User: What surface does this minibinder cover on its target, an archaeal MaoC-like domain-containing protein?

Target: MLKISDYKVGDVVKDQFEGVTRDLLRAYAKASGDTNPIHTNDVVAERAGLKGIIAHGLFSTGLITKLFEDHLEQGKTGKLIEVNIEMRGMVRCGDLIITEATVKKIERKRVFFKVEQRTITKVDIKDTNGNLVEQFEAGERGYISEKDIERGLVKTKEAPGGILTYRERVSTPGTAIIELFE

Starting binder: GDEDDPIEPVPDIDDPEDELEVRLAAESALEGGAELPRSAPVPNRSGREVLLARFRVPADVRRRVLDFHSGRLR

Computed backbone of the complex, before any changes:
């Protein structure tokens, strides 16, 4: 059972989430009551200046809460006291969401985390001859901007069938505080 | 909490598309129940100040969104 003495500055807690789909975002719109069509209707989102629907701002922050609730064994070892977030980027269908929390300070029974949530947005896979093997939605809709390239956010790695091109960026930086019972 | 942690600087926002993304994500967070505990100006690369809000997510909002991700809310 986790205790305050088990933590040190620099410790990391992290998780990832796959499966951001249009059906999931529509389900969230229904469950949350936030029915703004920029989250559910690509045509409306495009008219607003986006290239397709975006997730609700709090959809991805729920994954921050889940990270800590799972870490605290659903409240058995402590409680989540505070979450603060900044909205720096959109979450799109198909994104892999990586949530990472790093211990920055420990005070009495409280642990203070820096939170960094990143998205990985796949663009395409090309074989070693440069032939397109697979095209993802971000490549089709043009989610990757010239600014993303200029900022060095577009990366490659080996993948089945060739070389995957993807964007990795911070979407939701923030802070969190937990309090351990022991 | 009651602890005054330093606000981490945000990256410069100097692209109209990035500004639209930030604004719409922030508006969506407010619609979902996030609160504005404070704001701080930050400079951008071009020297212009860009105000990016840091939102507090209240406990009841955190619980409701967690329940969705856990399959307890539909």
């Amino acid at each position: 059972m986790l205790k305050i003495s088990d933590y040190k500055v620099g410790d990391v807690v992290k998780d990832q989430f796959e499966g951001v789909t249009r059906d999931l975002l529509r389900a969230y719109a229904k469950a949350s009551g936030d029915t703004n069509p920029i989250h559910t209707n690509d045509v409306v989102a495009e008219r607003a200046g986006l290239k397709g629907i975006i997730a609700h701002g709090l959809f991805s922050t729920g994954l921050i809460t889940k990270l800590f609730e799972d870490h605290l064994e659903q409240g058995k070892t402590g409680k989540l006291i505070e979450v603060n977030i900044e909205m720096r980027g959109m979450v799109r269908c198909g994104d892999l969401i990586i949530t990472e929390a790093t211990v920055k300070k420990i005070e009495r029974k409280r642990v203070f985390f820096k939170v960094e949530q990143r998205t990985i947005t796949k663009v395409d896979i090309k074989d070693t001859n440069g032939n397109l093997v697979e095209q993802f939605e971000a490549g089709e809709r043009g989610y990757i901007s010239e600014k993303d390239i200029e900022r060095g956010l577009v990366k490659t790695k080996e993948a089945p069938g060739g070389i995957l091109t993807y964007r990795e960026r911070v979407s939701t930086p923030g802070t969190a505080i937990i309090e351990l019972f022991e | 909490g009651d602890e005054d942690d330093p606000i981490e600087p945000v990256p410069d926002i100097d692209d109209p598309e990035d500004e639209l993304e930030v604004r719409l994500a922030a508006e969506s967070a407010l619609e979902g129940g996030a609160e504005l505990p404070r704001s701080a100006p930050v400079p951008n690369r071009s020297g212009r100040e860009v105000l990016l809000a840091r939102f507090r997510v209240p406990a009841d909002v955190r619980r409701r969104v967690l329940d969705f991700h856990s399959g307890r809310l539909r």

Model: It covers a strand edge at target V83 and I85, a largely nonpolar helical patch around Y28, L58 and F59, and loops bearing D34, M87, R88 and M90. The binder's second strand pairs with the edge, its second helix fills the patch, and its first helix lies along the loops. All structures and binding outcomes here are computed, not measured. Each round is compared with the template, the best design so far.

User: In the binder's first helix, E21 touches target M90 and pairs with R169, while E31 sits near target D34. Do E21Y and E31R help or harm binding?

Model: They help greatly, by prediction, and both enter the template. Y21 spreads over target I54, M87, R88, G89 and M90, and R31 forms a salt bridge with D34. Broader packing and relief of charge repulsion probably both contribute, though neither is isolated.

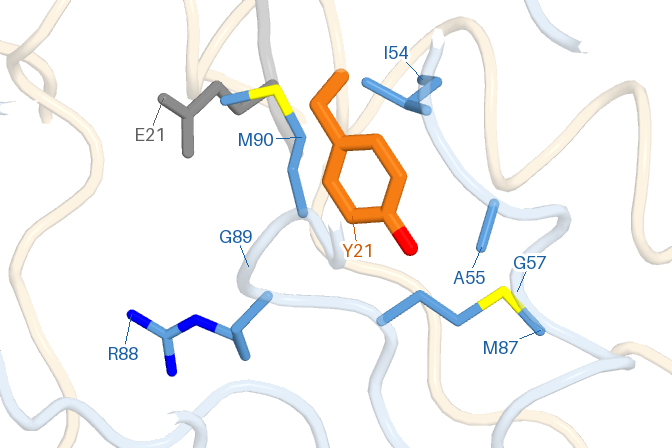
E21Y near target I54, M87 and M90, with the old side chain gray, the new one orange and target residues blue. Throughout, dashed lines are the polar contacts of just the one model drawn; some don't hold up in repeat predictions, and the text doesn't count them.

User: Evaluate Y21I, L52P and R56Q for affinity. Besides replacing that tyrosine, they alter the second strand, where L52 rests on target R88 and R56 grazes V83 and N84.

Model: Predicted affinity decreases, so the template stays. I21 reaches only target L50 and M90, P52 has no lasting contact, and Q56 remains peripheral. Losing the ring may be costly, as may putting proline in a strand.

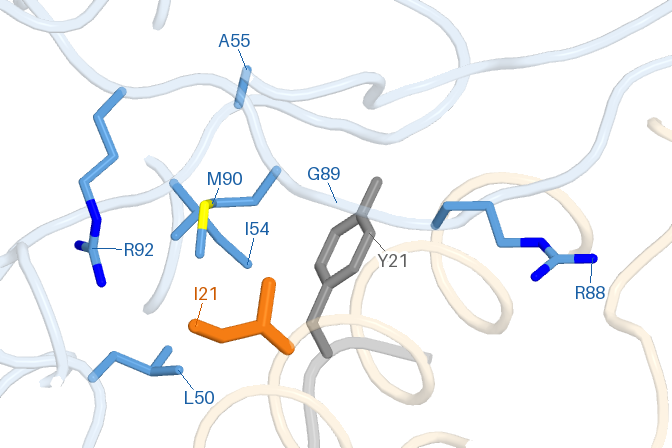
Y21I near target L50, I54 and M90.

User: Binder loop residue V10 touches target R88 and V170, and strand residue F55 pairs backbones with target I85. Rate V10D with F55Q: helps, hurts or neutral?

Model: The pair hurts predicted binding and is set aside. D10 gains a salt bridge to target R88, while Q55 keeps the backbone bond and lies against I85. A polar amide may suit this nonpolar spot poorly, but the contacts show no clear loss.

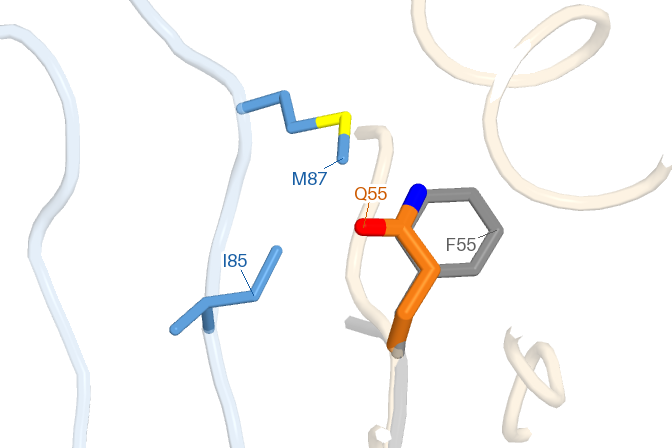
F55Q beside target I85 and M87.

User: Is Y21H with A29Y deleterious? Y21 has its broad loop contacts, and A29, on the same helix, touches target M87.

Model: Yes, it is predicted to be, and neither is kept. H21 retains only target G89 and M90. Y29 meets target L58, I85 and M87 and hydrogen bonds to T61 and the G57 backbone. Those additions may not repay the lost tyrosine packing, or may crowd the site.

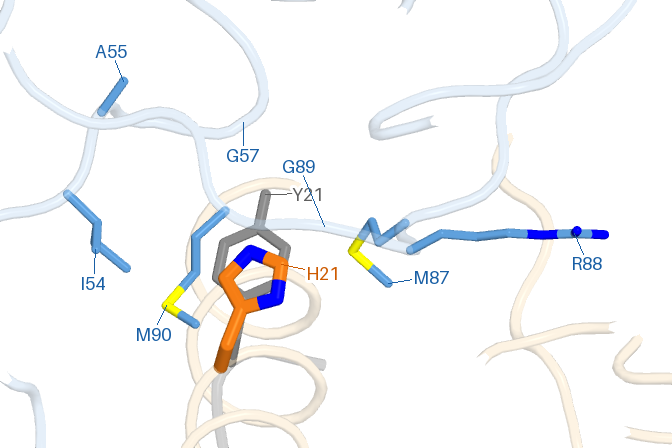
Y21H near target I54, G89 and M90.

User: Binder A53 skims target I85, E86 and M87, and V65, in the second helix, touches target L58 and G62. Would skipping A53F with V65L mean missing a better binder?

Model: Yes, predicted binding improves, and both join the template. L65 adds target Y28 and T61, while F53 still only skims the surface. The longer leucine plausibly fills the helical patch better, though this round cannot separate the two.

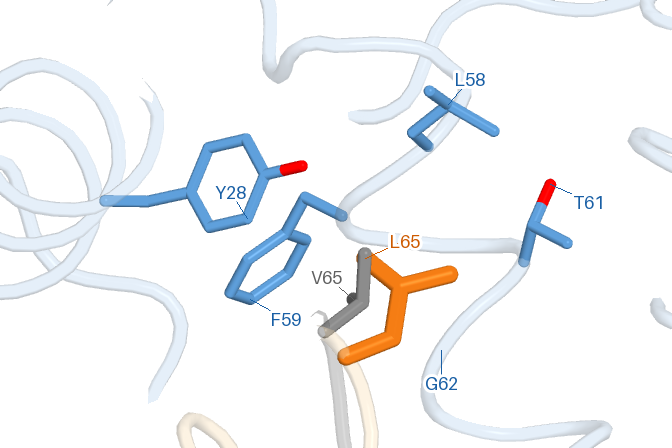
V65L among target Y28, L58, T61 and G62.

User: I only have budget for improvements. Does P37V qualify? That proline, in the binder's first strand, has no lasting target contact.

Model: It qualifies: computed binding goes up, and V37 is carried forward. It only brushes target N84, while binder V22 settles against target R88. Valine favors strands more than proline does, so the benefit may come through the binder's own fold.

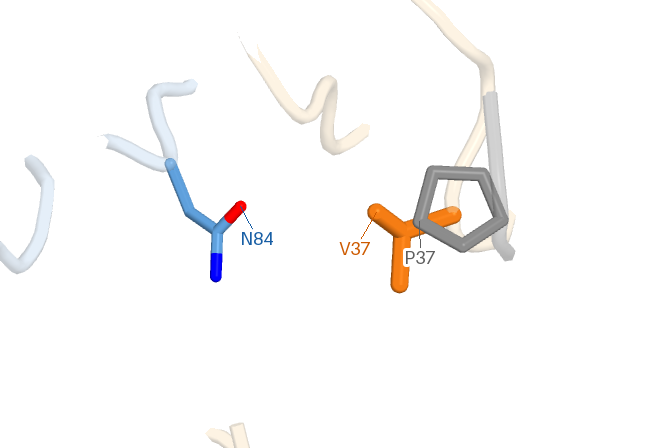
P37V near target N84.

User: Binder loop residue I7 touches target E86, and first-helix D18 forms salt bridges with target R151 and R169. Do I7L and D18L help or harm?

Model: Neither, really, in the prediction, so the template stands. L7 hardly reaches target E86, and L18 trades the bridges for contact with M90. Nonpolar packing may offset the lost charge pairs.

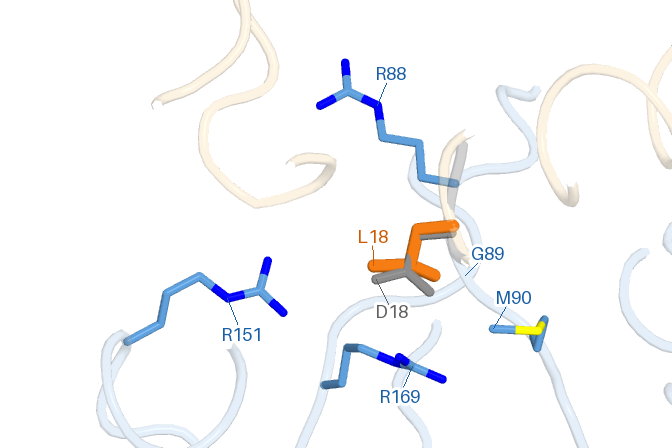
D18L near target M90, R151 and R169.

User: Evaluate L66S, where a second-helix leucine lies against target K66 and E69.

Model: There is no discernible effect on predicted affinity, and it is not adopted. S66 hydrogen bonds to target T65 instead. This polar rim seems to accept either side chain.

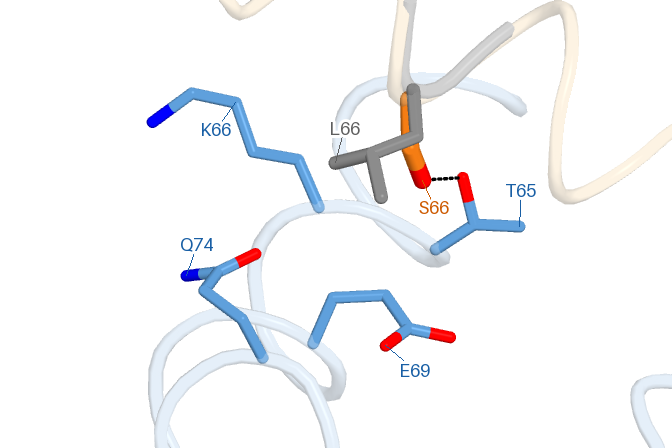
L66S beside target T65, K66 and E69.

User: Rate I7N, V10I and E17G. Binder I7 and V10 touch target E86 and R88 respectively. First-helix E17 contacts target L50, K51 and M90, bonds to the K51 backbone and pairs with R92.

Model: Neutral, as modelled, leaving the template unchanged. N7 loses contact, and I10 and G17 only graze the target. The contacts don't explain why giving up so much costs so little.

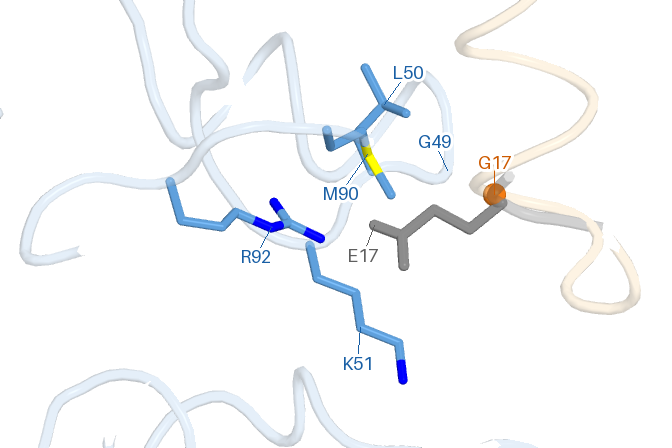
E17G near target L50, K51, M90 and R92.

User: Is F53A with L66S deleterious? Binder F53 skims target I85 through M87, and L66 rests on target K66 and E69.

Model: No, it is predicted to be neutral, and the template holds. A53 skims the same residues, and S66 again bonds to target T65. The ring looks dispensable, which points to V65L as the source of the gain it shared with A53F.

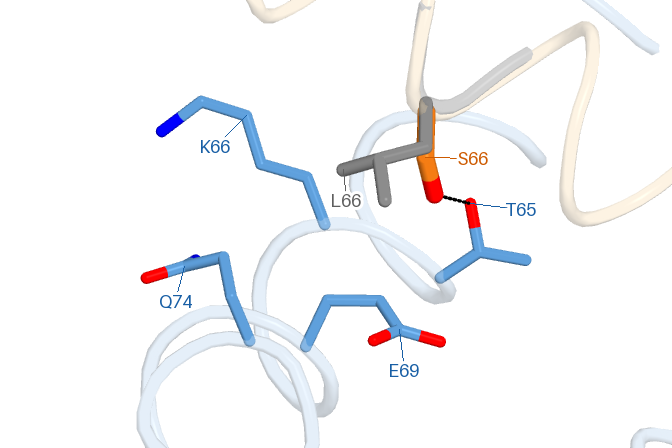
L66S with target T65, K66, E69 and Q74.

User: What about D18L alone, replacing the partner of target R151 and R169? Would dropping it mean missing a better binder?

Model: No, it is expected to bind about the same, so the template keeps D18. L18 again lies on target M90, suggesting an even exchange of salt bridges for packing.

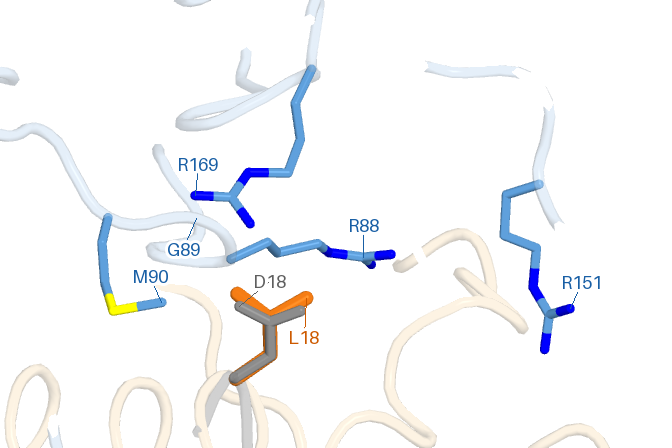
D18L beside target M90, R151 and R169.

User: Binder R54 lies on target N84 and E86. In the second helix, R62 touches target L80 and V83 and bonds to the L80 backbone, while F68 nestles among target L24, A27, Y28, A31 and F59. Do R54N, R62I and F68G together qualify as an improvement?

Model: They don't: predicted binding goes down, and none is kept. N54 hydrogen bonds to target N84, I62 touches T65 and L80 without the backbone bond, and G68 makes no lasting contact. Emptying the aromatic site with helix-weakening glycine is a likely cause, though the other mutations may share the blame.

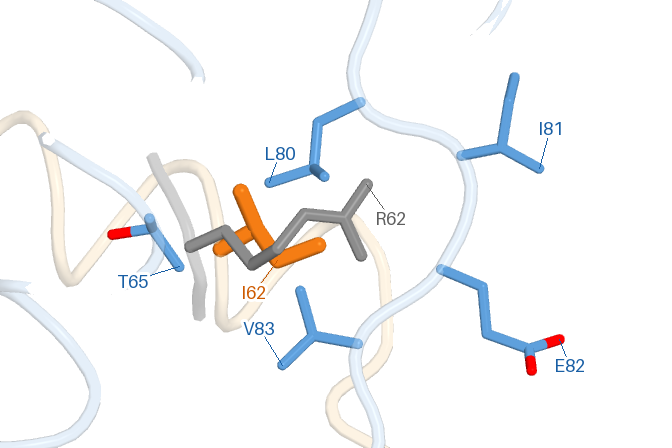
R62I near target T65, L80 and V83.

User: Do V10D, D18L and F53A together help or harm? In the template, V10 touches target R88, D18 pairs with R151 and R169, and F53 skims the strand edge.

Model: They help predicted binding, and all three enter the template. D10 forms a salt bridge with target R88, L18 and A53 make only glancing contact, and binder Y21 gains a hydrogen bond to the target G89 backbone. Since D18L and F53A appear in neutral variants, the new bridge is a plausible contributor, perhaps only in combination. That also casts suspicion on F55Q in its earlier pairing with V10D.

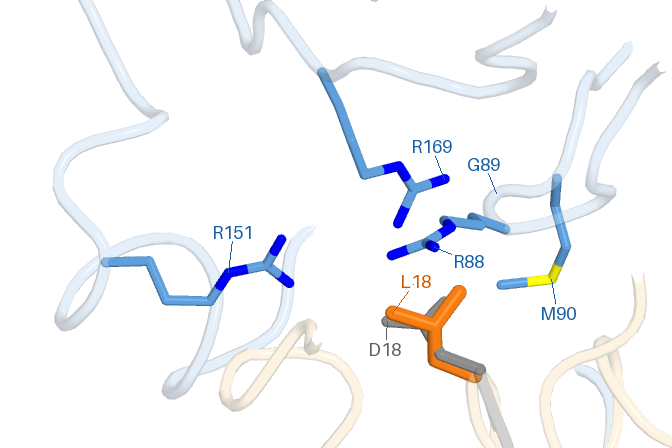
D18L near target R88, G89, M90, R151 and R169.

User: Evaluate F55M. This phenylalanine rests on target I85 and pairs with its backbone.

Model: Computed affinity is essentially unchanged, so F55 stays. M55 keeps both interactions and adds target M87. A sizeable nonpolar side chain seems sufficient here, with or without a ring.

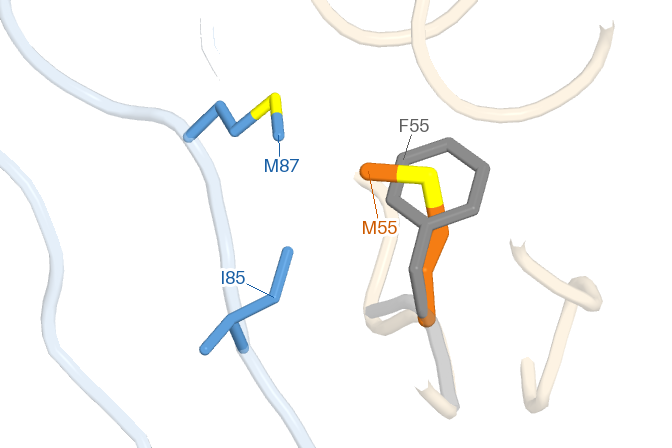
F55M beside target I85 and M87.

User: Rate L18A with A25G. In the first helix, L18 lightly brushes target M90 and its surroundings, and A25 sits on target M87.

Model: They hurt in the prediction and are left out. A18 loses contact, G25 scarcely reaches target M87, and binder A29 also leaves M87. The bond from binder Y21 to target G89 disappears too. Smaller side chains and a more flexible helix may loosen this whole face.

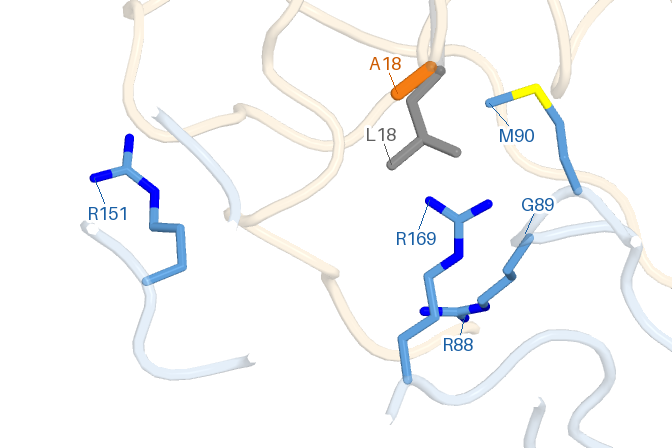
L18A near target M90, R151 and R169.

User: In the binder's opening loop, E3 sits near the like-charged target E82, and D10 pairs with target R88. Is E3D with D10G deleterious?

Model: Yes, predicted binding weakens, and the template stays. D3 has no lasting contact, G10 cannot form the bridge, and binder I13 also loses target R88. A weaker hold on that arginine is the likeliest reason, though E3D is not tested separately.

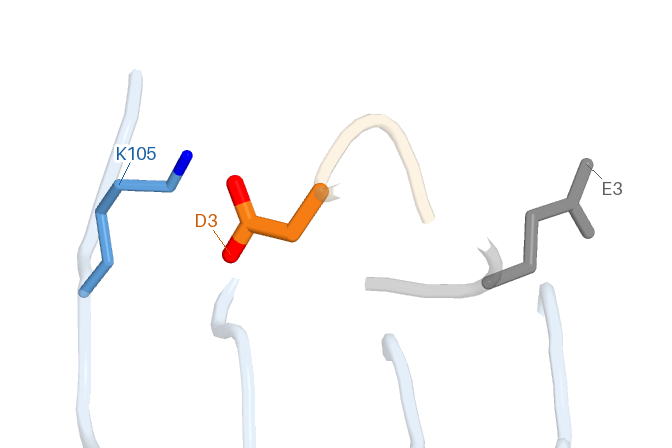
E3D with target K105, the old binder superimposed on the new pose.

User: Which design comes out best, and what does this target want from a binder?

Model: The best carries V10D, D18L, E21Y, E31R, P37V and V65L, with position 53 back at alanine. It is predicted to bind far better than the start, with a confidently modelled interface.

Final binder: GDEDDPIEPDPDIDDPELELYVRLAAESALRGGAELVRSAPVPNRSGREVLLARFRVPADVRRRLLDFHSGRLR

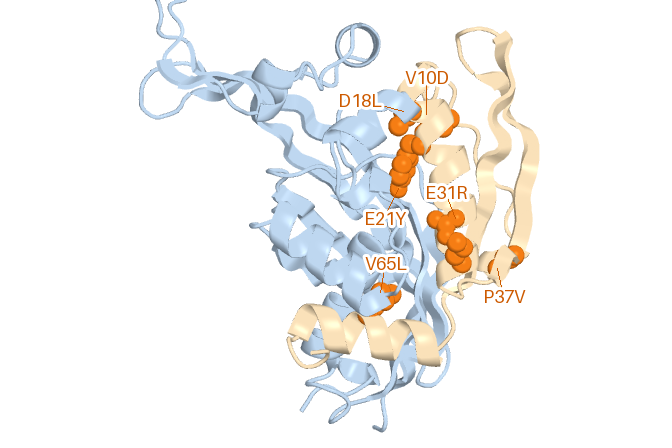
The final complex, with the target pale blue, the binder pale orange and side chains that differ from the start as orange spheres.

Along the target's loops, the predictions favor tyrosine at binder position 21, with complementary charges on either side: arginine at 31 for target D34 and aspartate at 10 for target R88. In the helical patch they favor leucine at binder 65 and keeping phenylalanine at 68. At the strand edge, the best design pairs backbones through binder 55 and 57, with phenylalanine or methionine suiting 55 and valine preferred over proline at 37. Binder positions 7, 17, 53 and 66 appear tolerant, and 18 accepts aspartate or leucine.

The predictions disfavor variants that shrink binder Y21, put glycine at 10, 25 or 68, or bring proline to 52 or glutamine to 55. Most of these preferences come from grouped mutations, so each is less certain than the outcome of its round.